Replacements in a minibinder against a Nectriaceae lectin

The target was a lectin from Nectriaceae, with this sequence: MHASTVFAAAIALAHAAIAAPATTPKEPREIIQTWPEPIEAQTPADGSIQKRFAGGWCGIHVHGHKKTDTSVRSGWIKILDASGYLVFENAEIWQDSGSIIIEAQAGGMPEKMYATIFPSGDPNKGSIAEFRYGEKAWRSGESHSEYLEGDLLICKVGYWNDGPGLVSGYKEIDLDCGFSC

The starting binder was: QKKFFKKLSAKERRELRKEMNSLYKEYQKYRKLYREAKNNGTKDPEAKKQKKEIYKEMIKVFDKMQ

Predicted structure:
Amino acid sequence: MHASTVFAAAIALAHAAIAAPATTPKEPREIIQTWPEPIEAQTPADGSIQKRFAGGWCGIHVHGHKKTDTSVRSGWIKILDASGYLVFENAEIWQDSGSIIIEAQAGGMPEKMYATIFPSGDPNKGSIAEFRYGEKAWRSGESHSEYLEGDLLICKVGYWNDGPGLVSGYKEIDLDCGFSC
Amino acid sequence: QKKFFKKLSAKERRELRKEMNSLYKEYQKYRKLYREAKNNGTKDPEAKKQKKEIYKEMIKVFDKMQ
């Protein structure tokens, strides 16, 4: 008699374990990434002032909004070079359907960034955003941030949340990826 | 009121980015060794292992930036 009870509990734990990717350390719903202050131009040894794109480990932040009582959505990205300087930020784009597609090449970026923000992405399935930088392509998925063998990709994806709570039905989401640049 | 990301000073972010870029250099060192072996038709499991271990460390540093 008790074997079926134990079996049912094991099945419930197995179902919870199957949903365990949702319990991977996703960002708490209140995550806001503070972008660094720009690194001030440093005087080179020859006395000139130069500010150049710093290659290495770059960052991209994606911010998305939606209203749950309409289909209206918006999103933007910020791209930082390896020194933490903001090299690209788009104006927030509002639209009522489809994916938000952002193309960015600025601040001396050697390649163009293509960022796609999906309208109803599920952070537990890595479907919030998709990126292409040169020949590198990846999704914001937690368990597969290392899509390009030999190229370094790390993403942290938050959850849909109310943000500051100022507008009923308003949700926002944030994610960060680091990538080779 | 709780914030979504840990609010870092400019100094703290620069320090974490320095650490990240140091790890990135080590990662690229072993990535090169691994790619060179593949180009020569062989495998370098030690370089692959080291590359992966550094990647795990970079994830930990990235989490501190959050």

All structures and outcomes here were computed, and none was measured.

The first mutant, F5W/Y34F/M58K/D63N, was expected to bind less tightly than the starting design. Its replacements fell in the binder's N-terminal loop and both helices. Neither molecule could be placed reliably on the lectin, so contacts offered no explanation, and the starting design remained the reference.

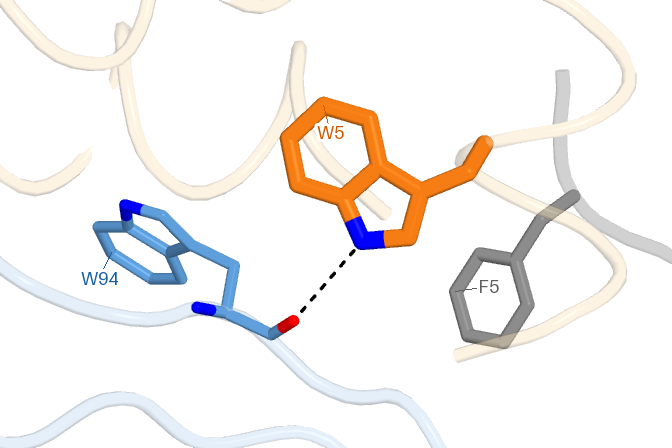
F5W near target Trp94, with the old binder laid onto the new pose, the old side chain gray, the new one orange and target residues blue. Dashes in these pictures mark polar contacts in a single prediction; the text counts only contacts that most of the models share.

The main point about F4L/Y24N/I59V was that it greatly strengthened the predicted interaction. A well-defined pose emerged. Asn24, on the first helix, hydrogen-bonded to the backbone of target Gly56 and lay against target Trp57. Val59, on the second, met target Ile154, while Leu4 found no lasting partner. Smaller side chains may have let the helices settle closer, although no single replacement could take the credit. This mutant became the reference.

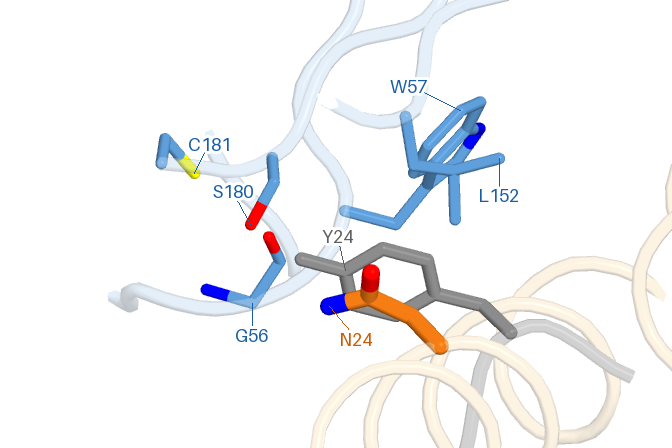
Y24N with target Gly56, Trp57, Leu152 and Ser180.

The predicted affinity of M20A/F62L fell sharply, and the pose became uncertain. In the reference, Met20 rested on target Trp57, and Phe62, on the second helix, covered target Ile154, Cys155, Lys156, Asp176 and Cys177. Trimming both probably removed too much buried hydrophobic surface.

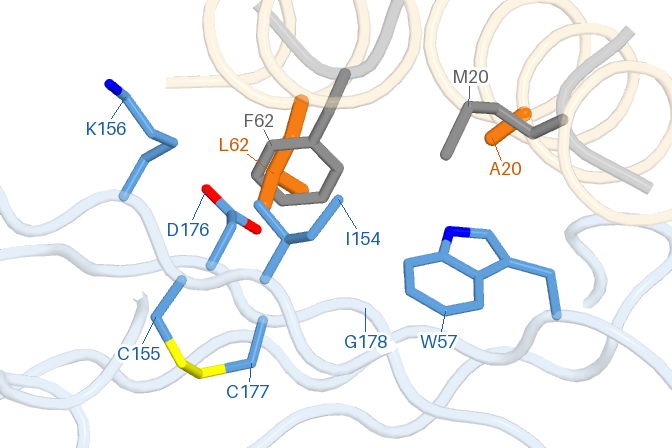
M20A and F62L with target Trp57, Ile154, Lys156 and Cys177.

With K7R/R14K/R17Q/F62Q in place, modelled binding was about the same as for the reference. The pose shifted and binder position 7 lost its salt bridge to target Glu40. Gln17 traded arginine's contacts with target Ser83 and Gly84 for hydrogen bonds to the backbone of Trp57 and Ala82. Gln62 kept target Ile154 and hydrogen-bonded to Trp57. These polar bonds may have compensated for the missing ring, but the reference was kept.

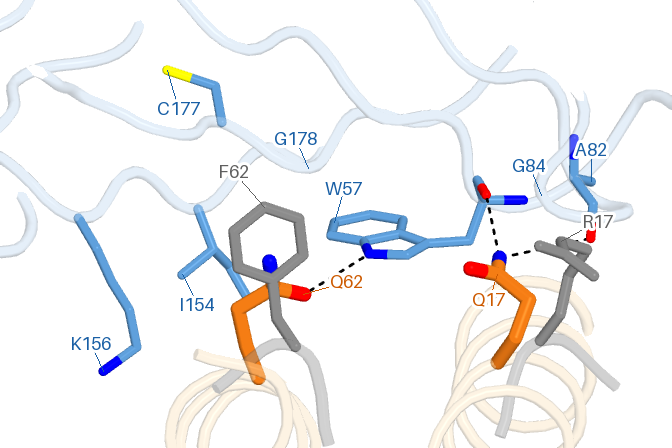
R17Q and F62Q with target Trp57, Ala82, Gly84 and Ile154.

Swapping in K7L/N21D/K48Q/F62I gave a much weaker predicted binder, with no reliable pose. Asn21, on the first helix, had hydrogen-bonded to the backbone of target Trp57 and Ala82, and aspartate cannot donate such bonds to carbonyls. The binder also gave up the Lys7 salt bridge and the Phe62 ring, so several causes were plausible.

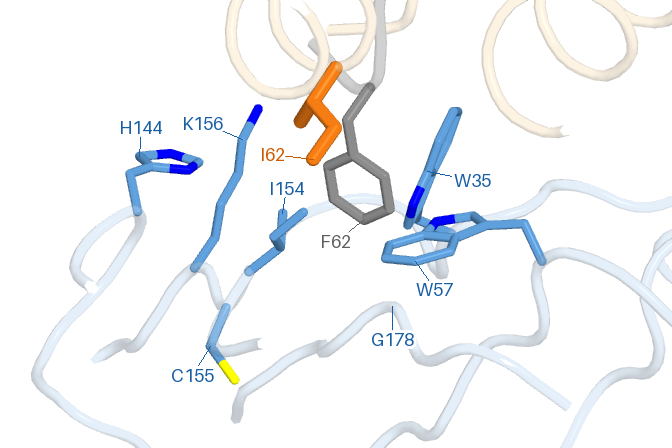
F62I with target Trp57, Ile154, Cys155 and Lys156.

The Q1A/Q28I mutant was expected to bind as well as the reference, and was not carried forward. The binder's first residue stayed free, and its position 28 only brushed target Ser180 with either side chain. In a shifted pose, Asn24 gained a hydrogen bond to target Ser180 while Arg31 lost its salt bridge to target Asp151, perhaps an even trade.

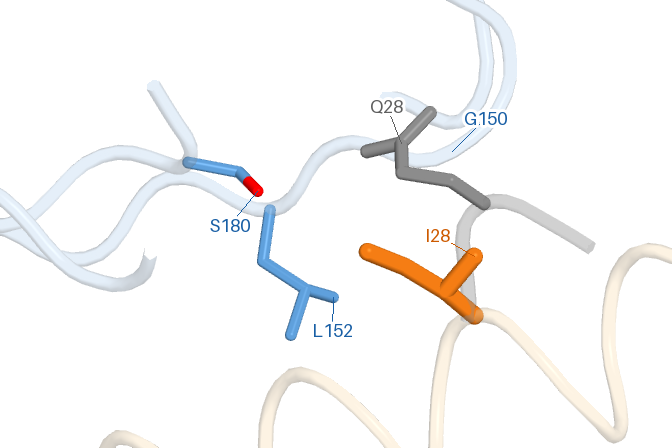
Q28I with target Gly150, Leu152 and Ser180.

What stood out about F5L/Y27R was that it greatly weakened the computed interaction. The pose moved, and binder position 5 lost a glancing contact with target Trp35. On the first helix, Arg27 still lay against target Leu152, as Tyr27 had. A flexible, charged side chain may cover leucine less well than a ring, but the contacts did not account for so large a loss.

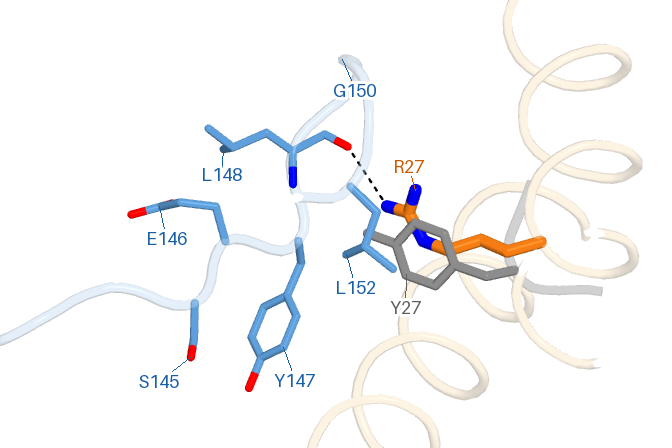
Y27R with target Tyr147, Leu148, Gly150 and Leu152.

For R14S/R31N/M58Y, predicted affinity dropped steeply, and no dependable pose remained. Met58, on the second helix, had fitted against target Trp57 and Leu152, where a rigid tyrosine may have been too bulky. Asn31 also could not reproduce arginine's salt bridge to target Asp151.

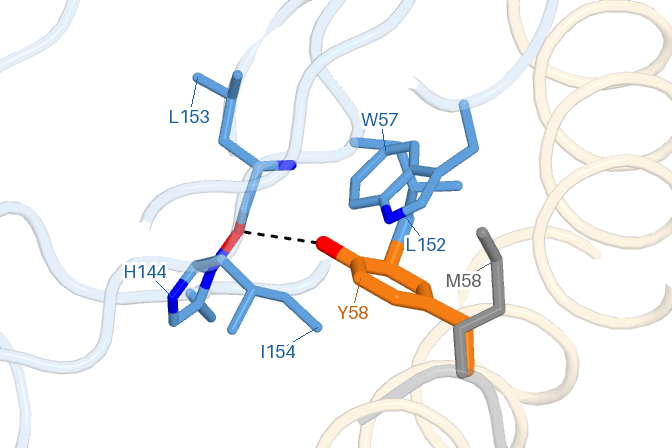
M58Y with target Trp57, His144, Leu152 and Ile154.

With Q1H/R31K, predicted binding roughly matched the reference, which stayed in place. Lys31 lay against target Gly150 instead of pairing with Asp151, and His1 merely grazed the lectin. As the pose shifted, binder Tyr34, Tyr55 and Phe62 picked up target Glu149, Tyr147 and Gly178, respectively, possibly offsetting the lost salt bridge.

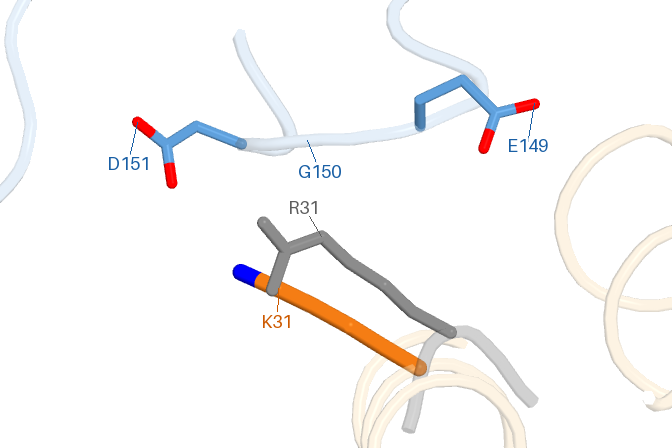
R31K with target Glu149, Gly150 and Asp151.

Introducing T42E/K52R produced a stronger predicted binder and a new reference. Neither position, one in the loop between the helices and one on the second helix, held a steady target contact before or after, so the effect was presumably indirect. The binder repositioned, gaining hydrogen bonds from Asn24 to target Ser180 and from Gln66 to target Asp176, while Phe62 left Asp176.

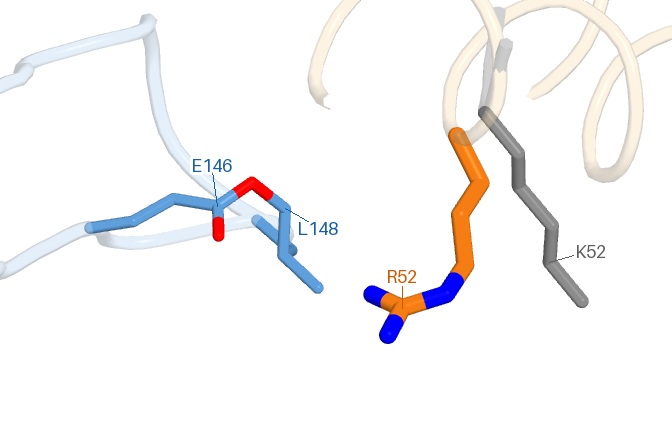
K52R with target Glu146 and Leu148.

The R17L/K29Y/R31L/K64L mutant was expected to bind less tightly than this reference. Arg17 had spanned target Ala82, Ser83 and Gly84, whereas Leu17 reached only Ser83. Leu31 lost arginine's hydrogen bond to the target Gly150 backbone and only skimmed that loop, while binder positions 29 and 64 stayed clear. Asn24 also let go of target Ser180, and these losses apparently outweighed some new packing elsewhere.

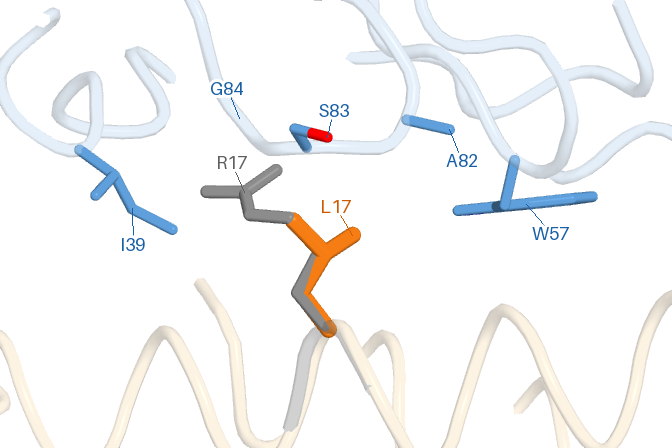
R17L with target Trp57, Ala82, Ser83 and Gly84, the old binder laid onto the new pose.

The notable thing about A10K/R17L was that it weakened the modelled interaction. Binder position 10 had no steady partner either way. Leu17 left the target's Ala82–Gly84 loop for Pro36, and in the altered pose Gln66 lost its hydrogen bond to target Asp176. That loop, with its exposed backbone, probably suited a long polar side chain better.

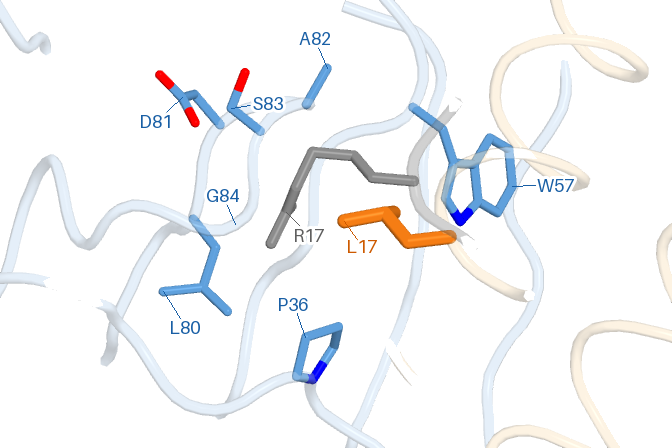
R17L with target Pro36, Ala82, Ser83 and Gly84.

The computed affinity of Q1M/R14S/F62I/Q66Y decreased greatly. Ile62 kept target Ile154 but lost Cys155 and Cys177, suggesting that a branched aliphatic side chain could not substitute for the flat ring. The pose shifted, Val59 came off target Ile154, and Ser14 did not reach target Gln42. Tyr66 preserved the hydrogen bond to target Asp176, evidently without rescuing the mutant.

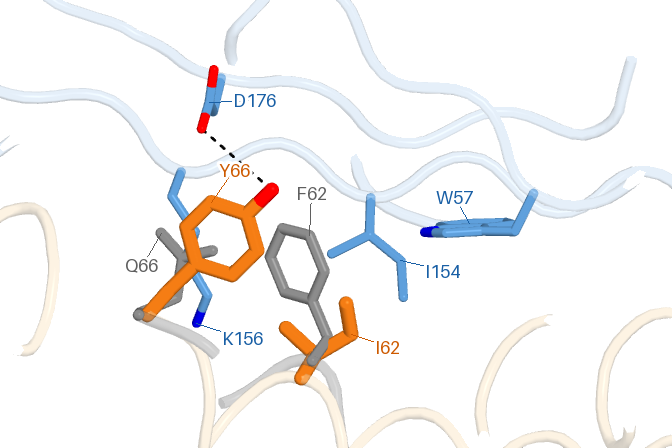
F62I and Q66Y with target Trp57, Ile154, Lys156 and Asp176, the old binder laid onto the new pose.

With K3H/K51R in place, predicted binding was weaker than for the reference. His3, in the N-terminal loop, brushed target Glu30 and Ile32 instead of Glu37, and Arg51, on the second helix, only approached target Glu146 and Glu149. The pose moved, but such marginal contacts did not explain the decline.

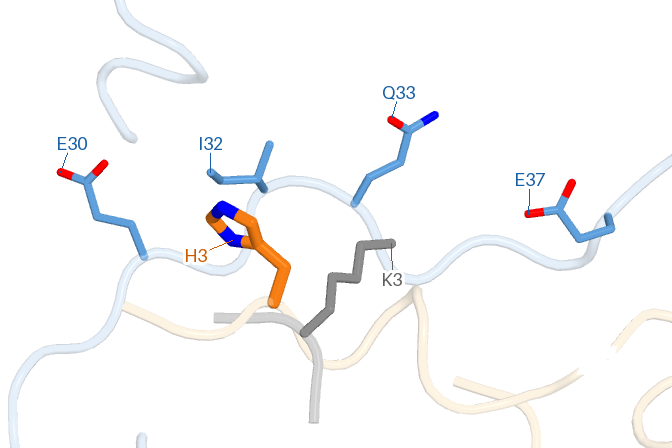
K3H with target Glu30, Ile32, Gln33 and Glu37.

Swapping in R13I/R31L/K51M/Q66H gave a tighter predicted binder, which became the reference. At the C-terminus, His66 kept glutamine's contacts with target Lys156 and Asp176, adding a backbone hydrogen bond to Lys156 and packing against Ile39. Met51 gave target Leu148 a hydrophobic partner, Leu31 settled on target Gly150 and Asp151, and Tyr34 hydrogen-bonded to target Glu149. Together these seemed to outweigh the loss of Arg13's salt bridge to target Glu40 and of hydrogen bonds to target Gly150 and Ser180. R31L had also appeared in a weaker mutant, so its own contribution remained unclear.

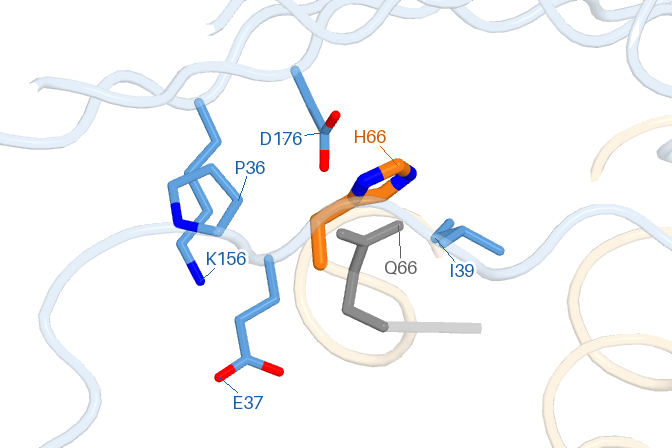
Q66H with target Ile39, Lys156 and Asp176.

The A10K/R17L/Y34F mutant was expected to bind less tightly than the new reference. Lacking the hydroxyl, Phe34 lost the hydrogen bond to target Glu149 and hardly reached it. Leu17 touched target Ala82 and Ser83 but not Gly84, and Lys10 again found no partner. The pose shifted, taking His66 off target Ile39. Removing polar groups from two polar sites was a likely cause.

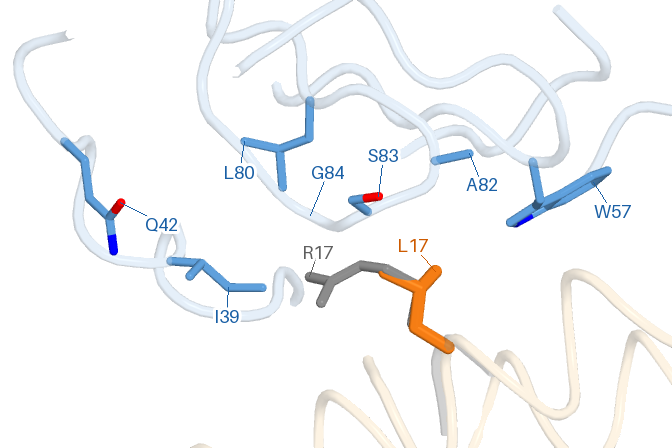
R17L with target Trp57, Ala82, Ser83 and Gly84.

The point to note about K2R/L4K/N24Y/H66Q was that it severely weakened the predicted interaction. Tyr24 touched more of the lectin than asparagine had, including Leu152 and Ser180, but lost the hydrogen bond to the Gly56 backbone, and its bulk may have driven the shift in pose. Gln66 retained only packing against target Lys156. Lys4 left target Glu30, and a new salt bridge from Arg2 to that residue did not make up the difference.

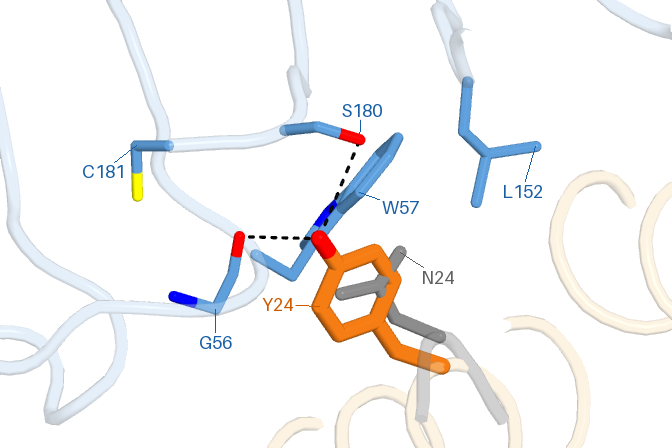
N24Y with target Gly56, Trp57, Leu152 and Ser180.

The best design therefore combined F4L/Y24N/I59V, T42E/K52R and R13I/R31L/K51M/Q66H, and was predicted to bind far better than the start, with a confidently modelled interface. Its sequence was: QKKLFKKLSAKEIRELRKEMNSLNKEYQKYLKLYREAKNNGEKDPEAKKQMREIYKEMVKVFDKMH

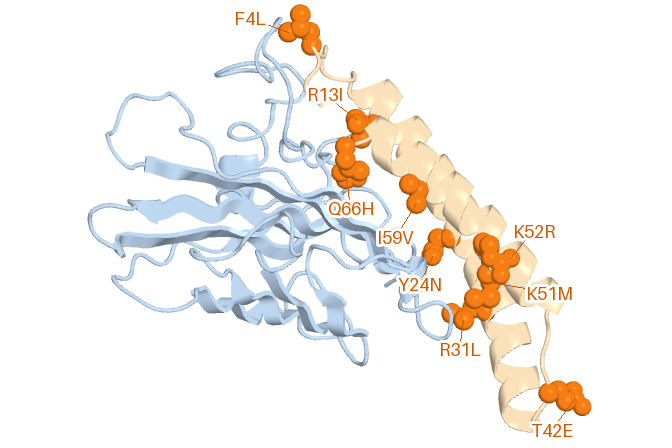
The final complex, with the target pale blue, the binder pale orange and side chains that differ from the start as orange spheres.

Overall, the predictions favored hydrophobic cover for target Trp57, Leu152 and Ile154, supplied by binder Met20, Tyr27, Tyr55, Met58, Val59 and Phe62. Around that core they favored hydrogen bonding: asparagines at binder positions 21 and 24 for the exposed backbone of target Gly56, Trp57 and Ala82, Tyr34 for target Glu149, and His66 for target Lys156 and Asp176. A long polar side chain at binder position 17 suited the target's Ala82–Gly84 loop, and Met51 suited target Leu148.

The predictions argued against leucine at binder position 17 and against leucine or isoleucine at 62, although glutamine was tolerated at both in one mutant. Tyrosine at 24 or 58, alanine at 20, and charge at 21 or 27 also looked worth avoiding. Every mutant carried several replacements, so these preferences remained inferences about individual positions.